Nanobody edits against an IrrE N-terminal-like domain

The binder covers a largely nonpolar patch of its target, formed by the end of a helix and the loop that follows, and bordered by a short strand and a more polar loop and helix. The target is an IrrE N-terminal-like domain-containing protein from Candidatus Moranbacteria, and the binder is a nanobody. All structures and outcomes here are computed predictions, with no experimental check.

Target sequence: MYSYRSTIGLFIQPYFFMEIYFEYNDESVRRSIDILRPFLPGIPESMHFRYPEELLAGKDNSSVIENDDHLYDASNMKNALAYLWREKRNVLSNALVAYCEKGGISLYEEYSCAMTFYGPYGFYELPCNIFLNVAMGKDVEFLFETMLHELLHIVLNNQLENLPYVEREKMVDNTFVKIWGDEFPSYEKQLFE

Starting nanobody: QVQLQESGGGLVQPGGSLRLSCAASGSTSSIEFMGWYRQVPGKERELVATINSGGGTYFADSARGRFTISRGNAKNTVYLQMNNLKPEDTAVYYCWSHEYIFSGPSTWGQGTQVTVSS

In silico complex, binder last:
């Protein structure tokens, strides 16, 4: 009936929770680099983006990862984000589940959110993996809203897939405000992040 | 939805050359990146090369200097020219496309076999 591997779809239970698993480890940081690599030819000069130049030559990712870890406090950021999620997950998950049920949108039971030092502020890998770049000076509240923005890209993927970029971002922002606006009244100021 | 069709794989001797082609069809106006991955059985797919809509390119270290990537005149076809092929280049090669940078859907082709053997 319930499954972390299956879609929830139109089936609803009284205490269903969508869960986000938070992680920070060498494997997930290396995964984030692999996800970013194909996009390197297209990074706009104005985009807030990090990628270590040494890794462009295919060198050992583990040595670069260790060099950055002590500068950015990724473990504390992971723990702070996990705490915020635990505090808010009932409200946030219930709102998202209700929205998805009404729209006939499938939702996984579990998603992951991994800390990285690379890429834009946030990005994702289908079907359920989110990455947050903790190395660009943003606080926990900004990164938490970024995580939720990326989650909506994942959840709405089928509804978004044929829309132009601007319309995609508008739909995600409109949905964010519709279902979570009371919890994040300042969100509108982060459009197109 | 985007569909990708690869062609041009085959058997070649070490030191030889092959040219892979991939044609995109369907809702192609949003495609920003196209490229090639390859997969050896039992391993994860690995990036070979990408090209963006403006002609910028990226190559994995194993391909740099031996392979080139280009788009056709209509920009819905991508080509991988593979020169000086080595036995370790043997793999299934998948065409890949992606809408917009980072966010947006990816599409994969069905794959074309490249075998480098004497």
């Amino acid at each position: 009936m319930y499954s972390y591997r299956s879609t929830i779809g139109l089936f609803i239970q009284p205490y269903f929770f969508m869960e986000i698993y938070f992680e920070y480890n060498d494997e997930s940081v290396r995964r984030s680099i692999d996800i970013l690599r194909p996009f390197l030819p297209g990074i706009p000069e104005s985009m807030h983006f990090r990628y270590p130049e040494e890794l462009l030559a295919g060198k050992d990712n583990s040595s670069v990862i260790e060099n950055d870890d002590h500068l950015y406090d990724a473990s504390n950021m992971k723990n702070a984000l996990a705490y915020l999620w635990r505090e808010k997950r009932n409200v946030l998950s219930n709102a998202l589940v209700a929205y998805c049920e009404k729209g006939g949108i499938s939702l996984y039971e579990e998603y992951s959110c991994a800390m990285t030092f690379y890429g834009p502020y946030g990005f994702y890998e289908l079907p359920c993996n989110i990455f947050l770049n903790v190395a660009m000076g943003k606080d926990v509240e900004f990164l938490f809203e970024t995580m939720l923005h990326e989650l909506l890209h994942i959840v709405l993927n089928n509804q978004l897939e044929n829309l132009p970029y601007v319309e995609r971002e508008k739909m995600v922002d409109n949905t964010f405000v519709k279902i979570w606006g009371d919890e994040f009244p300042s969100y509108e100021k982060q459009l197109f992040e | 939805q985007v569909q990708l069709q690869e062609s041009g794989g085959g058997l070649v001797q070490p030191g030889g050359s092959l040219r892979l082609s991939c044609a995109a069809s369907g809702s192609t106006s949003s495609i920003e990146f196209m490229g090639w991955y390859r997969q050896v059985p039992g391993k994860e797919r690995e990036l070979v090369a990408t090209i963006n809509s403006g002609g910028g390119t990226y190559f994995a270290d194993s391909a740099r200097g031996r392979f080139t990537i280009s788009r056709g005149n209509a920009k819905n076809t991508v080509y991988l020219q593979m020169n000086n092929l080595k036995p370790e280049d043997t793999a299934v090669y998948y065409c890949w496309s992606h809408e917009y940078i980072f966010s947006g859907p990816s599409t994969w082709g069905q794959g074309t076999q490249v075998t480098v053997s004497s």

Numbering runs sequentially along each chain, without an antibody scheme. Every edit is in the binder, and each mutant is built on and compared with the best design so far, initially the starting nanobody.

Mutant 1. In CDR2, Asn52 lies against target Pro41 and Gly42 and hydrogen-bonds to the Pro41 backbone, while His98 in CDR3 rests on target Phe39. What does N52D/H98L do? Prediction: The pair is very damaging, leaving no reliable binding pose. Aspartate cannot donate a hydrogen bond as asparagine does, which may matter, but neither edit can be blamed separately.

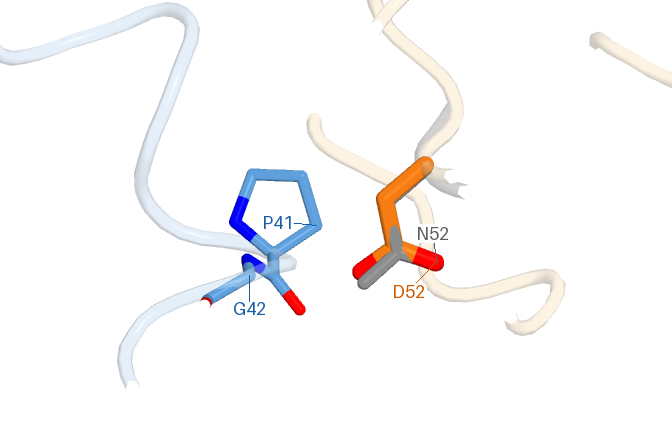
N52D near target Pro41 and Gly42, with the mutant laid onto the earlier pose, the old side chain gray, the new one orange and target residues blue. The close-ups each come from a single predicted structure, whose polar contacts are dashed; the text counts only contacts that most of the models share.

Mutant 2. Phe33 in CDR1 covers target Phe39, Pro41 and Gly42. How does F33V fare? Prediction: The modelled interface deteriorates sharply, and the binder cannot be placed with confidence. Valine is probably too short to cover the ring's footprint.

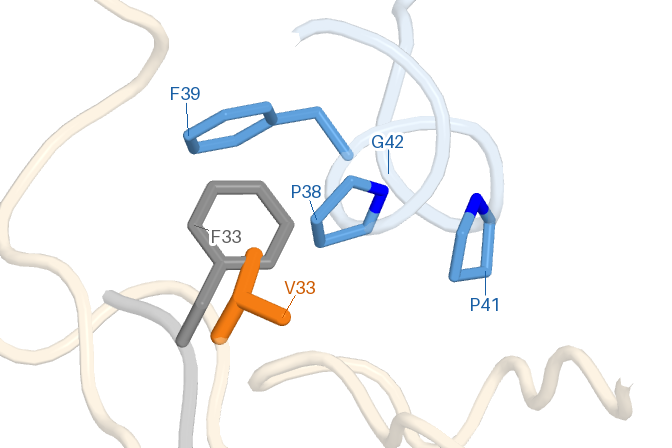
F33V beside target Pro38, Phe39, Pro41 and Gly42.

Mutant 3. Ser103 in CDR3 only grazes target Tyr124, His153, Tyr165 and Glu169. What follows from S103L? Prediction: The edit is severely damaging, and no dependable pose emerges. A branched, nonpolar side chain may fit poorly among these partly polar neighbours.

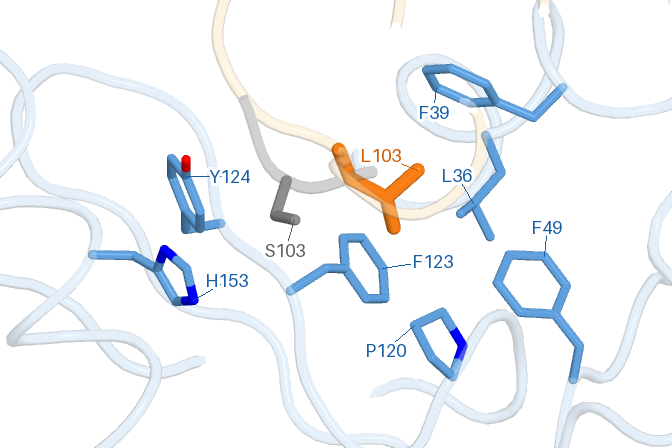
S103L with target residues including Phe123, Tyr124 and His153.

Mutant 4. Thr50 in CDR2 touches target Pro38 and hydrogen-bonds to its backbone. Phe102 in CDR3 sits among target Leu36, Phe39, Ile43, Met47, Phe49 and Pro120. What about T50L/F102M? Prediction: The modelled interface deteriorates greatly, with no trustworthy pose. The loss of the hydroxyl, the ring or both could be responsible.

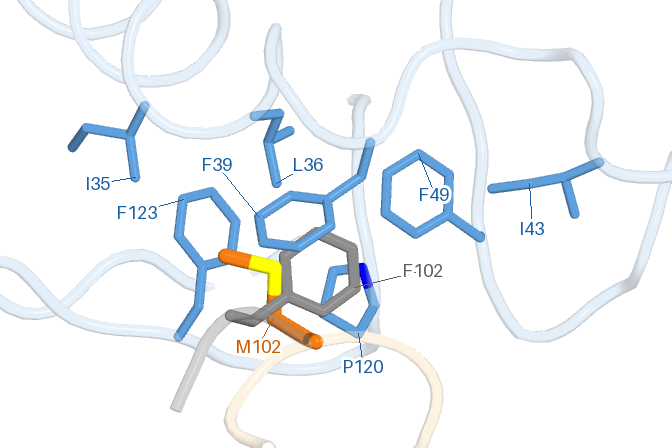
F102M among target residues including Leu36, Phe39, Ile43 and Phe49.

Mutant 5. Tyr100 in CDR3 leans on target Tyr165. How does Y100E compare? Prediction: The edit is tolerated, with no clear gain, and is not kept. Glutamate still contacts Tyr165 amid small changes elsewhere, suggesting that this position does not need a ring.

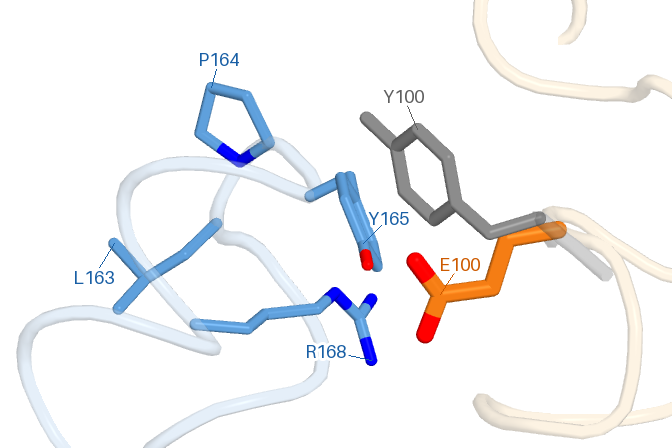
Y100E near target Leu163, Pro164, Tyr165 and Arg168.

Mutant 6. Binder Thr50 has its hydrogen bond to the backbone of target Pro38. What happens with T50H? Prediction: The change is highly damaging and leaves the pose uncertain. Histidine can form hydrogen bonds, but its ring probably cannot do so within the space threonine occupies.

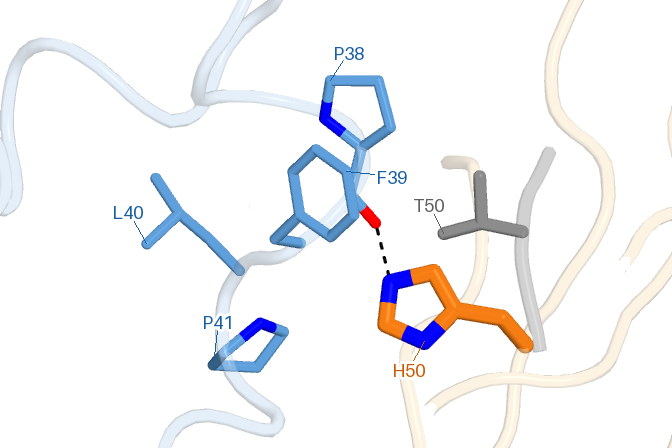
T50H beside target Pro38, Phe39, Leu40 and Pro41.

Mutant 7. Ile101 in CDR3 contacts target Phe39, Ile43 and Met47. What is the effect of I101L? Prediction: The modelled interface improves, and this becomes the best design so far. Leucine keeps the same partners. Binder Tyr58 and Arg64 gain hydrogen bonds to the backbones of target Leu55 and Ala57, and binder Asp61 reaches target Gly58, although binder Gly104 loses its bond to target Tyr124. The different branching may let the whole nanobody settle more favorably.

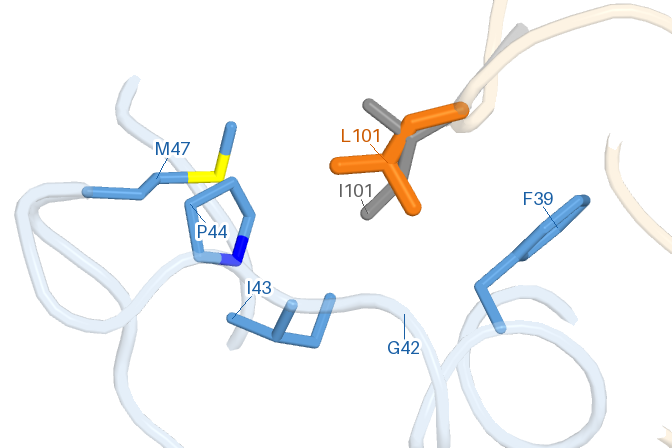
I101L with target Phe39, Gly42, Ile43, Pro44 and Met47.

Mutant 8. Binder Phe102 occupies the nonpolar pocket lined by target Leu36, Phe39, Ile43, Met47, Phe49 and Pro120. How does F102I fare? Prediction: The predicted affinity is lower, so the edit is dropped. Isoleucine misses Ile43 and Met47, and the pose shifts. New contacts form, including a hydrogen bond from binder Asn52 to the target Gly42 backbone, but apparently do not offset the loss of those with target Leu55, Ala57 and Gly58.

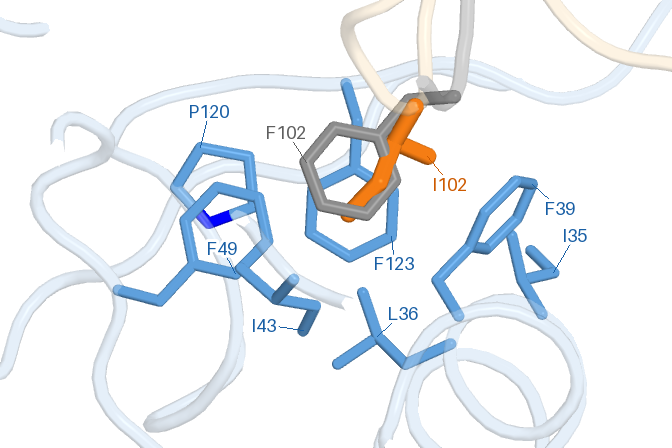
F102I among target residues including Leu36, Phe39, Ile43, Phe49 and Pro120.

Mutant 9. Tyr58 in CDR2 lies across target Arg37, Leu40, Pro41 and Leu56 and hydrogen-bonds to the Leu55 backbone. What does Y58M do? Prediction: The modelled interface deteriorates. Methionine retains the first three partners but loses Leu55 and Leu56, and binder Asp61 and Arg64 also lose their hold on that stretch. Tyrosine's reach and hydroxyl probably help secure this edge.

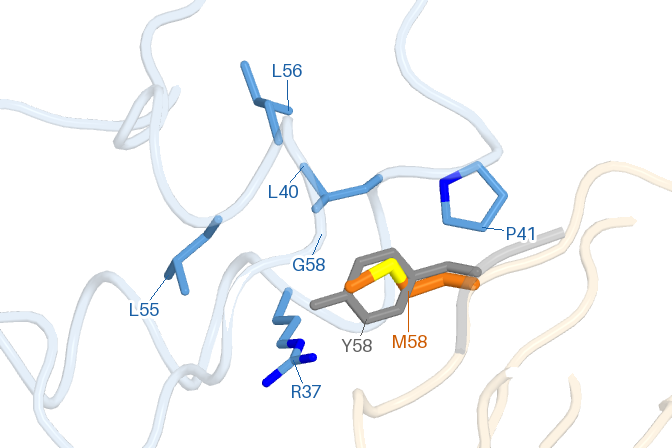
Y58M with target Arg37, Leu40, Pro41, Leu55, Leu56 and Gly58.

Mutant 10. Ser30 in CDR1 has no steady contact with the target. What comes of S30N? Prediction: The predicted affinity is essentially unchanged, and the edit is not kept. Asparagine merely brushes target Pro164, probably too lightly to contribute.

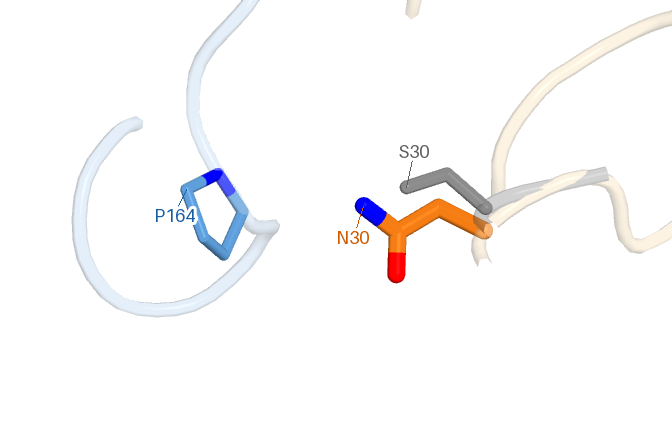
S30N near target Pro164.

Mutant 11. Glu99 in CDR3, which began with a salt bridge to target Arg168, now only skims that residue and target Glu161. Binder Phe102 fills the nonpolar pocket. What about E99Q/F102Y? Prediction: Together they are very damaging, and no reliable pose is found. Burying a hydroxyl in the pocket could be costly, but so could removing the charge, and the two effects are not separated.

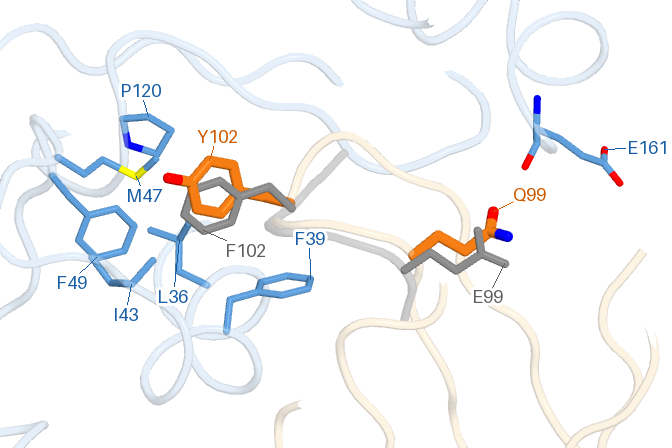
E99Q/F102Y with target residues including Phe39, Ile43, Phe49 and Glu161.

Mutant 12. Binder Tyr58 spans from target Arg37 to Leu55 and Leu56, while its neighbour Phe59 just reaches target Gly58. How does Y58L/F59W compare? Prediction: The predicted affinity is much lower. Leucine, like methionine, keeps Arg37, Leu40 and Pro41 but loses Leu55 and Leu56. The backbone of binder Trp59 gains a hydrogen bond to target Arg37. Losing tyrosine probably contributes, though the contacts do not explain so large a drop.

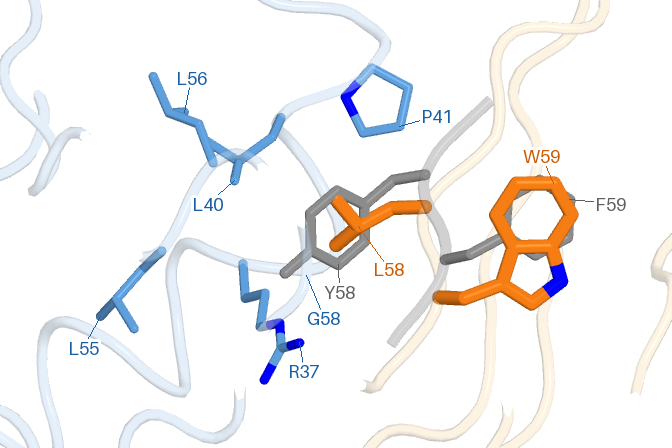
Y58L/F59W with target Arg37, Leu40, Pro41, Leu55, Leu56 and Gly58.

Mutant 13. Binder Thr50 still sits against target Pro38, bonded to its backbone. What is the result of T50F? Prediction: The modelled interface deteriorates drastically, and the pose becomes unreliable. Every mutant with a larger residue here shares this outcome, suggesting a tight site suited to a small hydrogen-bond donor.

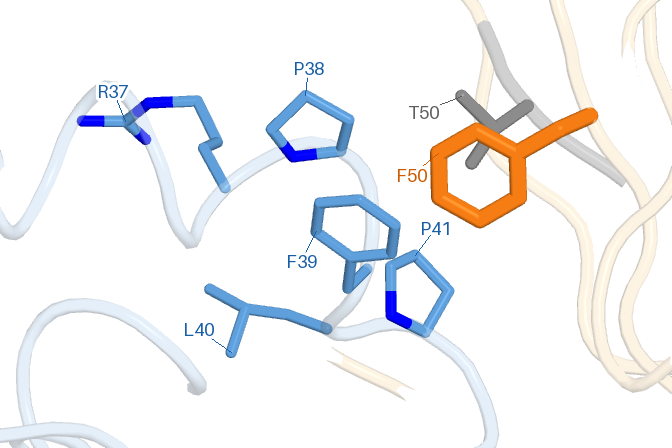
T50F beside target Arg37, Pro38, Phe39, Leu40 and Pro41.

Mutant 14. Binder Phe33 rests on target Phe39, Pro41 and Gly42. What does F33Y do? Prediction: The edit is damaging. Tyrosine gains a hydrogen bond to the Phe39 backbone, but both it and binder Asn52 lose touch with Gly42, and binder Tyr58 loses its bond to target Leu55. Accommodating the hydroxyl may disturb the fit around it.

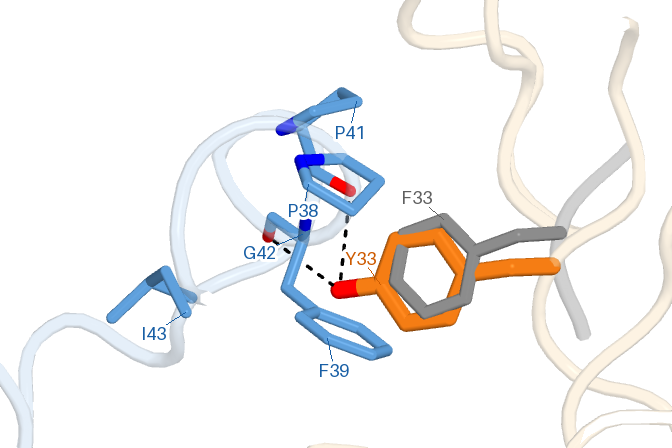
F33Y with target Pro38, Phe39, Pro41, Gly42 and Ile43.

Mutant 15. Binder Asn52 contacts target Pro41 and Gly42, bonding to the Pro41 backbone, and binder Phe102 occupies the pocket. How does N52S/F102I fare? Prediction: The predicted affinity is higher, and both edits join I101L in the best design so far. Serine touches Pro41 and Gly42 only lightly. Isoleucine keeps the pocket contacts except target Met47 and adds target Phe123, while the binder's hydrogen bonds to target Leu55 and Ala57 disappear. Since serine is the only difference from mutant 8, its smaller size may let isoleucine seat better. N52S is not tested alone.

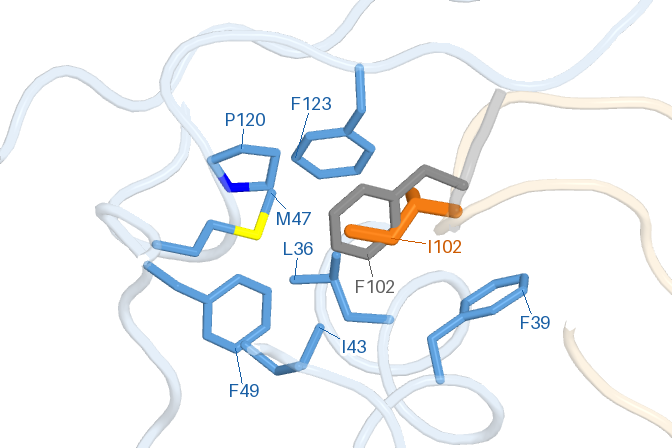
F102I among target Leu36, Phe39, Ile43, Met47, Phe49, Pro120 and Phe123.

Mutant 16. Binder Ser103 now lies against target Tyr124 and hydrogen-bonds to its backbone. What follows from S103F? Prediction: The modelled interface deteriorates. Phenylalanine contacts target Phe123 and Tyr124, and its backbone bonds to target Tyr124 and Arg168. However, binder Leu101 loses target Ile43 and Met47, and binder Ile102 loses target Leu36. The added bulk probably pulls CDR3 partly away from its nonpolar patch.

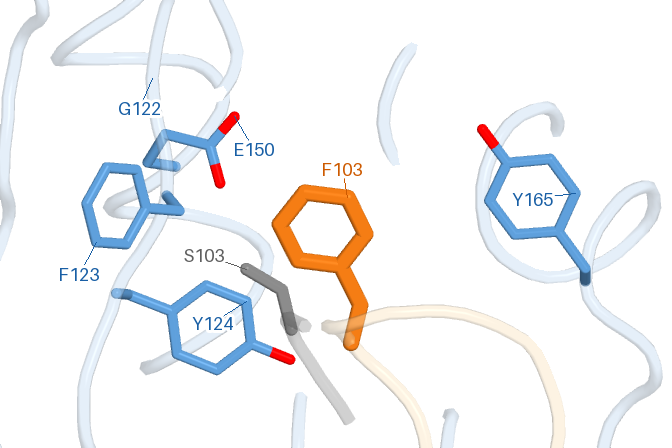
S103F with target Gly122, Phe123, Tyr124, Glu150 and Tyr165.

Mutant 17. Binder Ser30 now makes faint contact with target Leu163. What does S30N do in this setting? Prediction: The edit is advantageous and is kept. Asparagine hydrogen-bonds to the Leu163 backbone. The same edit is neutral in mutant 10, so N52S/F102I has probably brought this part of CDR1 within reach.

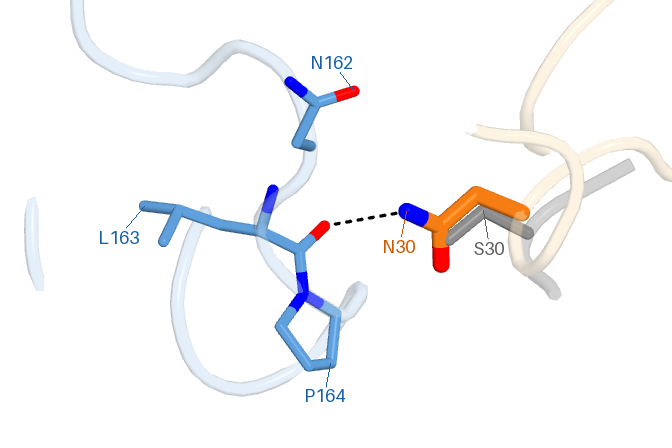
S30N beside target Asn162, Leu163 and Pro164.

The best design overall is mutant 17, carrying S30N/N52S/I101L/F102I. Its modelled interface is confident and much improved over the start.

Final nanobody: QVQLQESGGGLVQPGGSLRLSCAASGSTSNIEFMGWYRQVPGKERELVATISSGGGTYFADSARGRFTISRGNAKNTVYLQMNNLKPEDTAVYYCWSHEYLISGPSTWGQGTQVTVSS

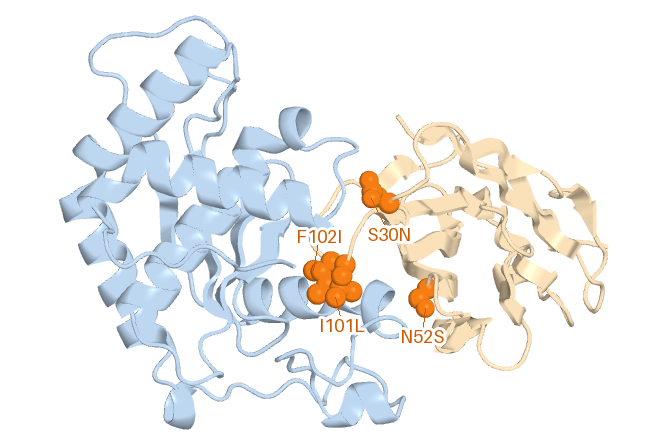
The final complex, with the target pale blue, the binder pale orange and side chains that differ from the start as orange spheres.

The predictions favor nonpolar side chains over the target's central patch. Binder Phe33 covers target Phe39 and Gly42, Leu101 meets target Ile43 and Met47, and Ile102 fills the pocket of target Leu36, Phe39, Phe49, Pro120 and Phe123, provided it is paired with the small Ser52. Binder Tyr58 is preferred across target Arg37, Leu40 and Pro41. Binder Leu47, Trp96 and His98 complete the cover around target Pro38 and Phe39, though none is varied alone.

The favored polar contacts come from compact side chains that reach the target's backbone: binder Thr50 to Pro38, Ser103 to Tyr124 and, once the pose allows, Asn30 to Leu163. Binder position 100 appears more forgiving. The predictions argue against enlarging binder positions 50 or 103, shrinking Phe33 or adding a hydroxyl to it, and replacing Tyr58 with an aliphatic residue. They also favor judging each edit in its current background, because a change elsewhere in the binder can alter its value.